A tryptophan on one of the target's helices offers a broad, flat ring for a binder to lean on. Nearby lie leucines, glutamates and the edges of strands, making a site that is part greasy and part polar. The target is a YgiT-type zinc finger domain-containing protein from the Terrabacteria group, possibly just one domain of it, and the binder is a nanobody.

Target sequence: MKTCPLCGGELEEKIVTHPQEYKGKIIILENVPAELCRQCGEVLLRPDILERVQEVVWSEVAPKRTASVPVYDLAQL

Starting nanobody: QLQLVESGGGLVQAGGSMRLSCAASRNIEFLEMGWHRQAPGKQRELVAKILLRSTDYADSVKGRFTISRDNTKNTVYLQMNSLKVEDTAVYYCAAINSGSGKTYWGQGTQVTVSS

A model of the two together, with the target as the first chain:
Amino acid sequence: MKTCPLCGGELEEKIVTHPQEYKGKIIILENVPAELCRQCGEVLLRPDILERVQEVVWSEVAPKRTASVPVYDLAQL
Amino acid sequence: QLQLVESGGGLVQAGGSMRLSCAASRNIEFLEMGWHRQAPGKQRELVAKILLRSTDYADSVKGRFTISRDNTKNTVYLQMNSLKVEDTAVYYCAAINSGSGKTYWGQGTQVTVSS
Repeated sequence: MKTCPLCGGELEEKIVTHPQEYKGKIIILENVPAELCRQCGEVLLRPDILERVQEVVWSEVAPKRTASVPVYDLAQL
Repeated sequence: QLQLVESGGGLVQAGGSMRLSCAASRNIEFLEMGWHRQAPGKQRELVAKILLRSTDYADSVKGRFTISRDNTKNTVYLQMNSLKVEDTAVYYCAAINSGSGKTYWGQGTQVTVSS
């Protein structure tokens, strides 16, 4: 991926933590290689990374660890 | 800026077939591509989506519609078979960046199914 497919800007390679919602659950993917567009700010994933993310998310592969996250109901605050 | 242009809509008899195309101005290989439709007086609904090799369809179109893509042409297709009057709607191409969740829309193409 040489230029941003959304705006044509330059891409910068970074390692990110990627939160993903699926079927009402939040899944955290760590150490995800991503392309950040310097122009529009979009975060893009290469095809091989997308395949790995898709396998984890859509196949619901069991995680090696879990984390606790606080949940707030804004309507009750 | 990514631009999406739909084509292939028009008038078709019930039971007929029609193929919609969505031409993208940039590479779409890494995007989730989809077709949505909006009938008069109704909310826009998902019809079909494709990400890499995986596809998903609304129950109302399963077995009748097929989404596909040709990444060398930056084009997404919707093959619609066994069309029904209730398939009448404006059909919109959508592109979603899985990294951010941001969605880009085409301007739509009218599909009218006559009995």

Residues are numbered sequentially along each chain, with no antibody numbering scheme. The tryptophan is the target's W58, and the nanobody's CDR2 loop lies against its helix. CDR1 rests on the target's M1, L6 and P47, while CDR3 reaches the target's E42 and V43.

Each mutant is made from the best design so far and compared with it. All structures and effects here come from computation, and none has been measured in the lab.

## L51->Y in CDR2

With L51->Y, predicted binding is weaker. The binder's leucine lies against the target's Q54 and W58, and its backbone hydrogen-bonds to Q54. The mutant cannot be placed reliably, so it is only an inference that tyrosine is too bulky for this spot. Leucine stays.

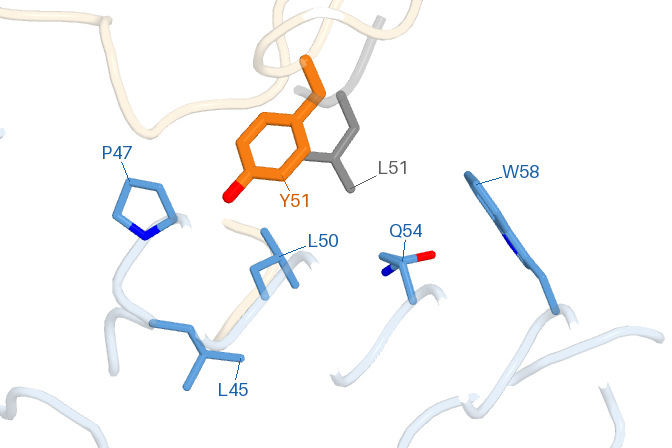
L51->Y beside target L50, Q54 and W58, with the old side chain in gray, the new one in orange and the target's residues in blue. Each close-up shows one of several predicted models, with close polar atoms joined by dashes; the text goes by what most predictions agree on, which may be fewer bonds.

## R53->K in CDR2

R53->K leaves predicted affinity about the same. Arginine forms a salt bridge with the target's E51, whereas lysine finds no lasting partner, and the binder's F30 picks up target P5. The bridge appears to add little, as is common for charge pairs exposed to water. The design keeps R53.

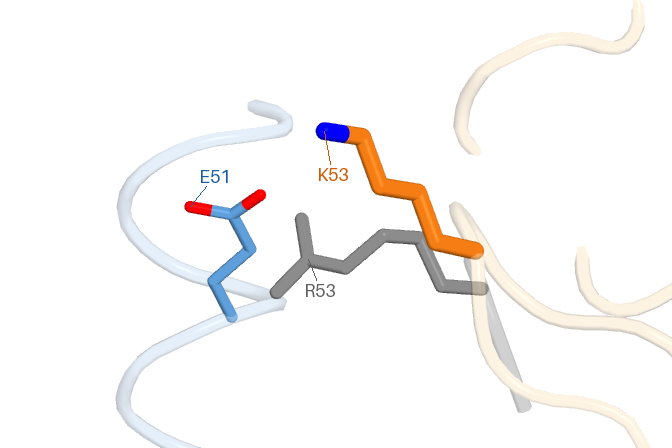
R53->K next to target E51.

## N97->K in CDR3

Predicted affinity falls with N97->K. The binder's asparagine touches target L6 and hydrogen-bonds to E42 and the backbone of V43. Lysine could in principle pair with the glutamate, but the model finds no trustworthy arrangement. A long, flexible chain probably cannot reproduce the geometry of the short amide, which is retained.

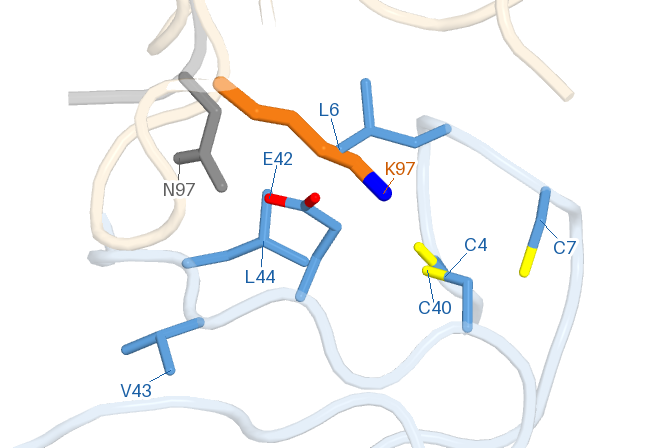
N97->K laid onto the earlier design's pose, near target L6, E42 and V43.

## K102->H in CDR3

The mutation K102->H makes no real difference to predicted binding. Lysine rests against the target's E42 and forms a salt bridge with it; histidine stays in contact and offers a hydrogen bond. A full positive charge seems optional here, and K102 remains.

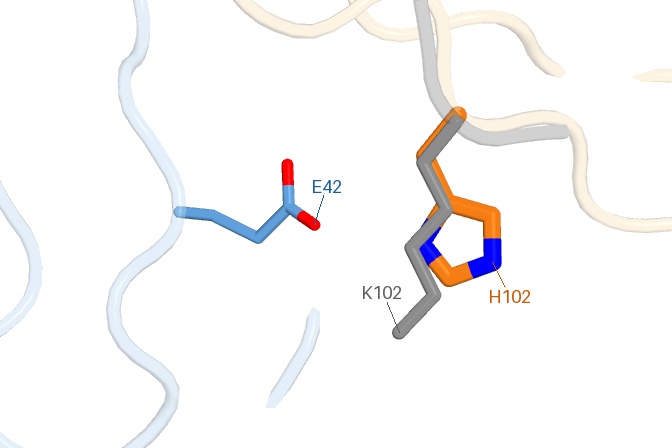
K102->H next to target E42.

## N97->L in CDR3

N97->L weakens predicted binding. Leucine is close to asparagine in size, but its side chain cannot hydrogen-bond to the target's E42 or V43. The mutant's placement is uncertain, though the result suggests that filling the space is not enough. The mutation is dropped.

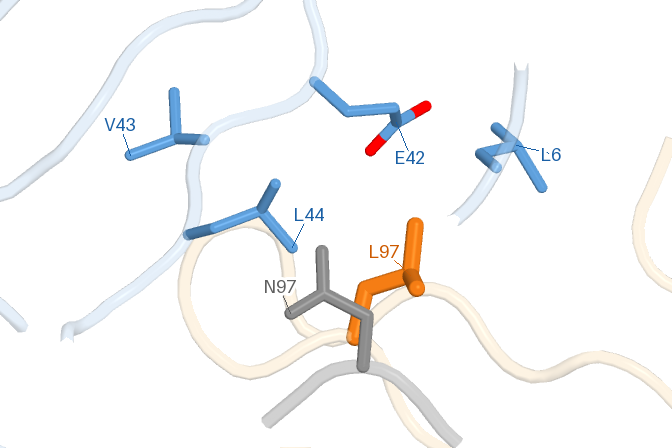
N97->L among target L6, E42, V43 and L44.

## N97->D in CDR3

For N97->D, predicted affinity is lower. Aspartate keeps asparagine's shape but loses its hydrogen-bond donor, and it would put a negative charge beside the target's E42. Again there is no dependable structure to inspect. Together with lysine and leucine, it points to a need for a compact, neutral amide, so N97 stays.

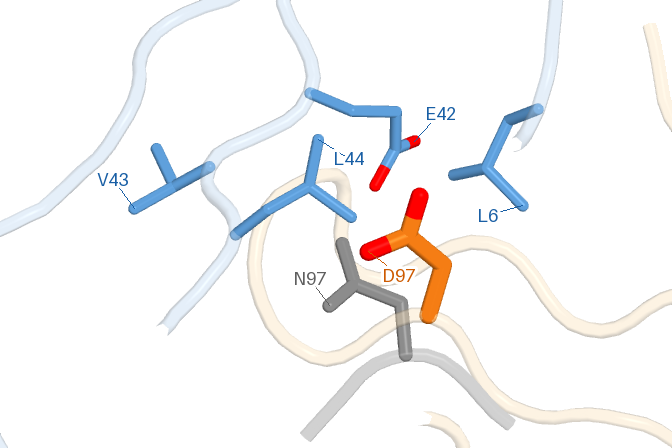
N97->D overlaid on the earlier design's pose, with target L6, E42, V43 and L44.

## F30->L in CDR1

With F30->L, predicted affinity rises sharply. Leucine keeps phenylalanine's contacts with the target's M1 and P47 and adds L50, and the whole nanobody shifts. Its R26 trades contact with target P5 for a salt bridge to E42, its E32 hydrogen-bonds to target W58, and its framework residue L2 lets go of target L6.

The smaller side chain may let the nanobody settle into a better position, which would spread the benefit well beyond the mutated residue. This mutant becomes the best design so far.

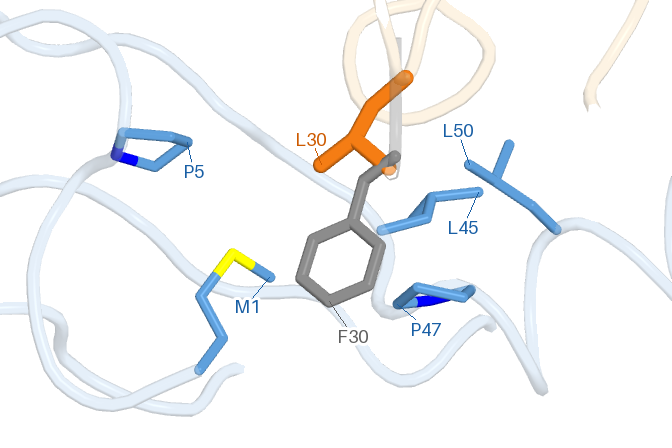
F30->L among target M1, P5, P47 and L50.

## G99->L in CDR3

G99->L makes predicted binding much weaker. The binder's glycine uses its backbone to hydrogen-bond to H18, on a target strand. The leucine mutant yields no credible complex, but a plausible reading is that such a close approach leaves little room for a side chain. Glycine is kept.

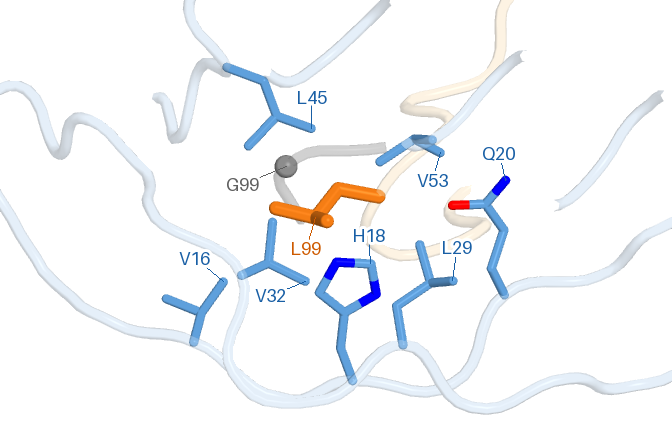
G99->L laid onto the earlier design's pose, near target V16, H18, Q20 and L45.

## L51->I in CDR2

Predicted affinity drops steeply with L51->I. Leucine fits against the target's Q54 and W58, while the position of the isoleucine mutant is unresolved. The two are the same size, but isoleucine branches closer to the backbone. Taken with the tyrosine result, this suggests that leucine's particular shape matters, and L51 stays.

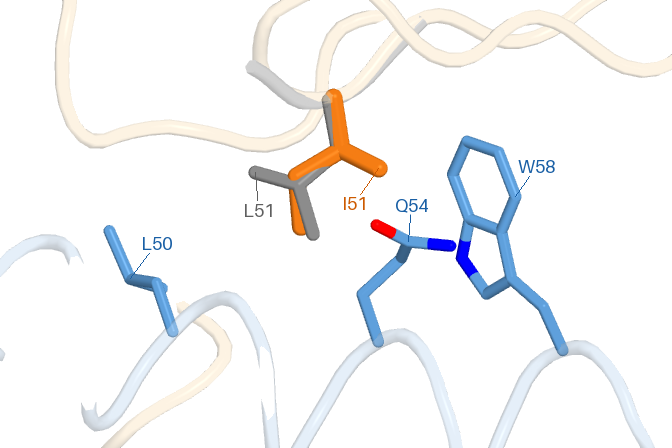
L51->I superimposed on the earlier design's pose, with target L50, Q54 and W58.

## S54->R in CDR2

S54->R strengthens predicted binding. The binder's serine hydrogen-bonds to target Q54 and touches W58; arginine stretches along both and reaches E55 for a salt bridge. Elsewhere, the backbone of binder L51 regains its hydrogen bond to target Q54, and binder L30 loses touch with target P47.

Arginine is a natural match for an aromatic ring beside an acid, although this mutant alone cannot show which contact, if any, accounts for the gain. R54 is carried forward.

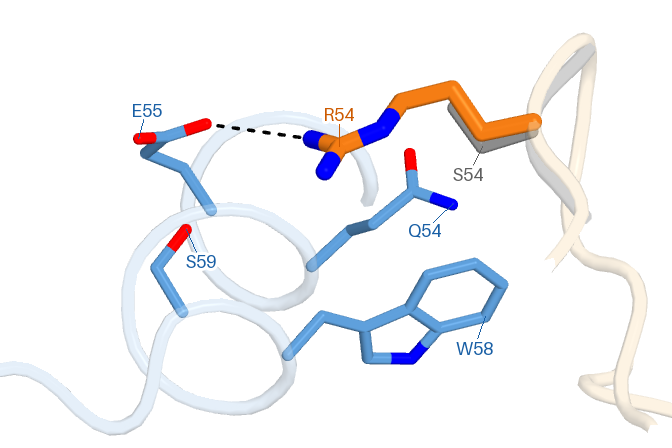
S54->R alongside target Q54, E55 and W58.

## R54->K in CDR2

After R54->K, predicted affinity holds steady. Lysine still lies along the target's Q54 and W58 but makes no salt bridge with E55. That argues against the bridge as the source of arginine's advantage over serine. The best design so far keeps R54.

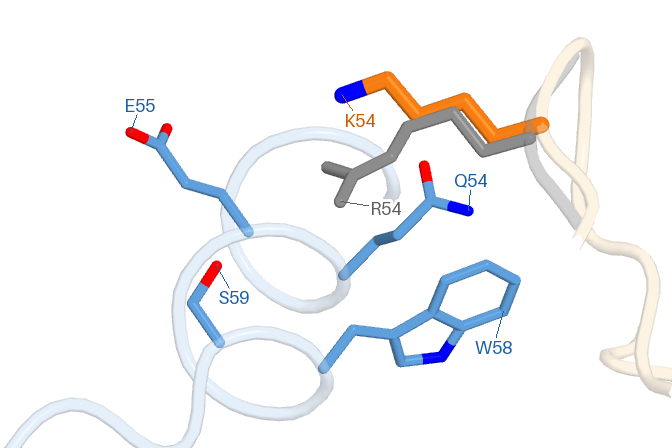
R54->K alongside target Q54, E55 and W58.

## S98->F in CDR3

Predicted binding is stronger with S98->F. The backbone hydrogen bond to the target's H18 survives, and serine's hydrogen bond to Q20 gives way to a ring nestled among target Q20, Y22, L50, V53 and V57. The binder's E32 and I96 also gain contact with Y22, as I96 leaves Q20.

Phenylalanine appears to fill a largely hydrophobic pocket between strand and helix that serine is too small to occupy. F98 joins the best design so far.

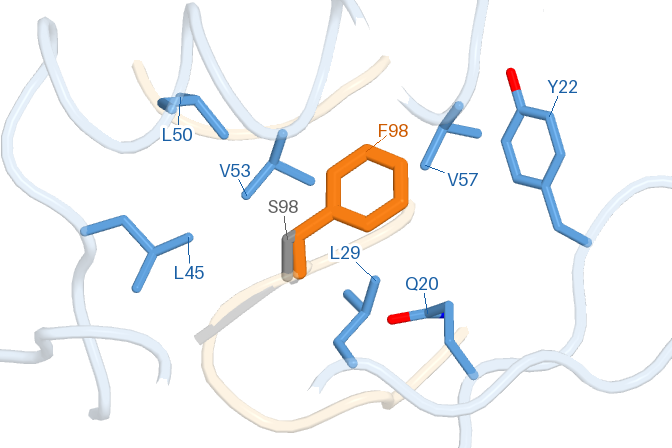
S98->F among target Q20, Y22, L50, V53 and V57.

## R26->Y in CDR1

R26->Y has little effect on predicted affinity. Both side chains lean on the target's L6, and tyrosine replaces the salt bridge to E42 with a hydrogen bond. Either way of combining a nonpolar surface with a polar tip seems to serve. R26 is retained.

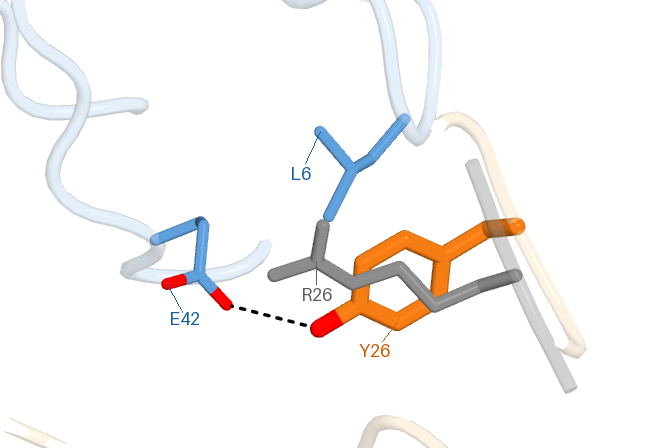
R26->Y beside target L6 and E42.

## G99->H in CDR3

With G99->H, predicted affinity falls a long way. Histidine touches the target's H18 and V43 and makes its own hydrogen bond to H18 in place of glycine's backbone one, but the nanobody moves. Binder R26 loses its salt bridge to target E42, binder E32 leaves target Y22, and binder L2 returns to target L6.

As with leucine, a side chain here seems incompatible with the favored fit, even when it makes contacts of its own. G99 stays.

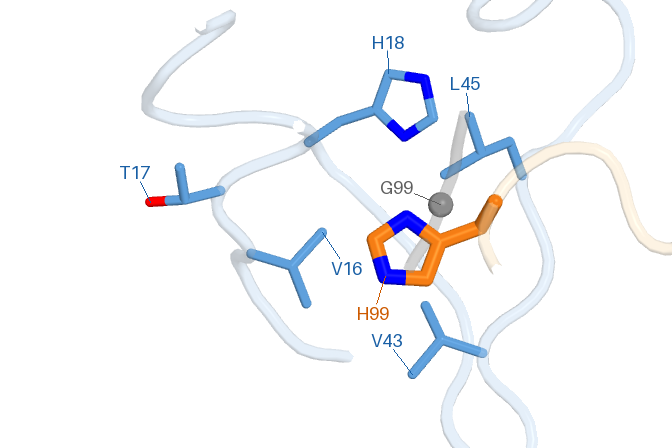
G99->H near target V16, H18, V43 and L45.

## G101->M in CDR3

G101->M lowers predicted affinity. Methionine settles against the target's H18 and P19, but glycine's backbone hydrogen bond to Q20 disappears. So do the bond from binder G99 to target H18 and the contact between binder S100 and target V43. The added packing apparently cannot repay the disturbance to the loop, and the design keeps G101.

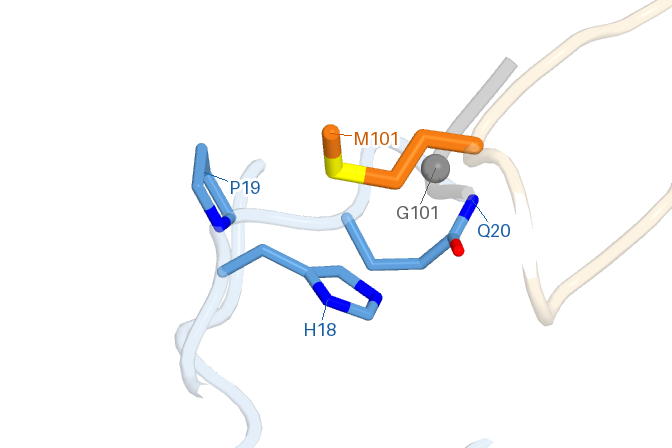
G101->M beside target H18, P19 and Q20.

## F98->I in CDR3

Predicted binding is far weaker for F98->I. Isoleucine still reaches the target's Y22, L50, V53 and V57, but its backbone hydrogen bond goes to Q20 instead of H18. The binder's R26 loses its salt bridge to target E42 and CDR2 sheds some packing on the helix, although binder E32 gains a bridge to target K23.

Hydrophobicity alone seems insufficient: the flat ring may fill the pocket while also keeping the loop aligned with the strand. F98 remains.

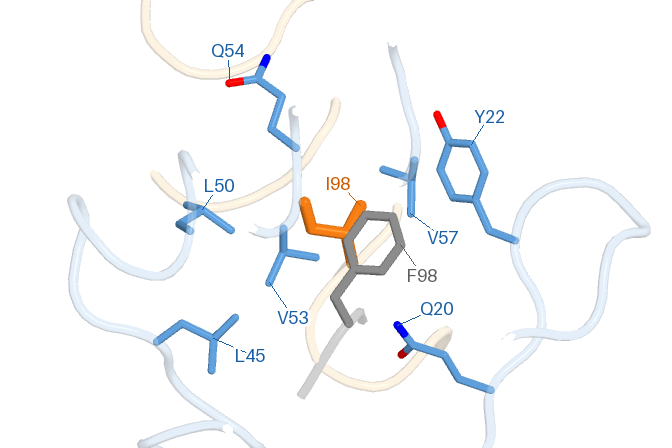
F98->I among target Q20, Y22, L50, V53 and V57.

## K49->L in CDR2

K49->L leaves predicted binding essentially unchanged. Lysine hydrogen-bonds to the target's Y22 and touches W58, but sits near the like charge of K23. Leucine keeps only the W58 contact. Meanwhile, binder E32 and L51 stop packing against that ring, and binder R54 pairs with target E60. Gains and losses may cancel, and K49 stays.

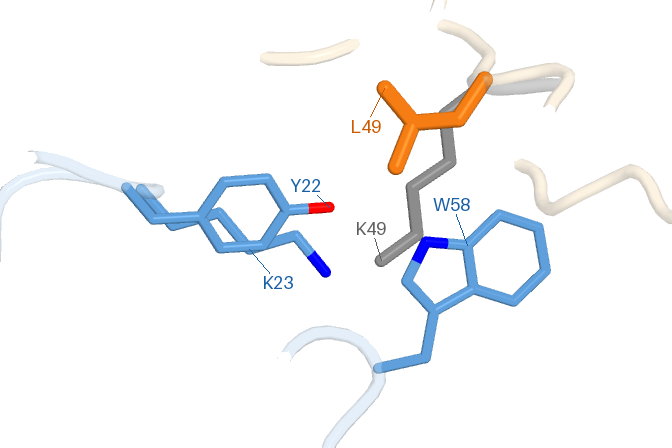
K49->L near target Y22, K23 and W58.

## R54->G in CDR2

With R54->G, predicted affinity is about level. In the best design so far, arginine lies on the target's Q54 and W58, no longer bridging to E55, and glycine only grazes them. Since removing the side chain has so little effect, the contacts do not explain why arginine outperforms serine earlier. R54 is kept.

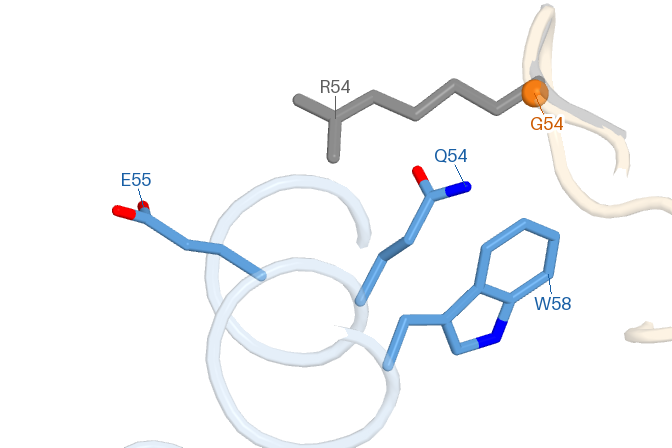
R54->G alongside target Q54, E55 and W58.

## The resulting design

The best design overall carries F30->L, S54->R and S98->F, and its predicted binding is much stronger than that of the starting nanobody. Its interface is modelled with confidence.

Final nanobody: QLQLVESGGGLVQAGGSMRLSCAASRNIELLEMGWHRQAPGKQRELVAKILLRRTDYADSVKGRFTISRDNTKNTVYLQMNSLKVEDTAVYYCAAINFGSGKTYWGQGTQVTVSS

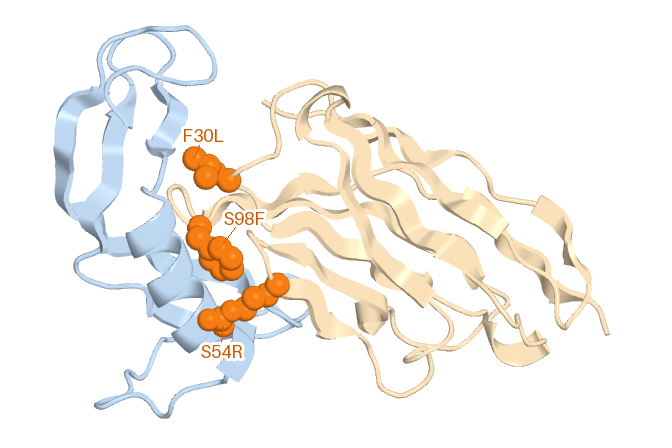
The final complex, with the target in pale blue, the binder in pale orange and the side chains that differ from the start as orange spheres.

## What this target wants from a binder

The predictions favor hydrophobic side chains of particular shapes. Phenylalanine at binder position 98 fills the pocket lined by the target's Y22, L50, V53 and V57. Leucine at 30 sits against target M1 and L50, and leucine at 51 against target Q54 and W58. They also favor a CDR3 that hugs the target's strands, with asparagine at 97 bonding to E42 and V43, and glycines at 99 and 101 offering their backbones to H18 and Q20.

The binder's charged positions 26, 49, 53, 54 and 102 are more forgiving, as each accepts a substitution with little change in predicted affinity. The changes to avoid, on these predictions, are bulky rings at 30 or 51, isoleucine at 51 or 98, a charged or greasy replacement for the amide at 97, and large side chains in place of the glycines at 99 and 101.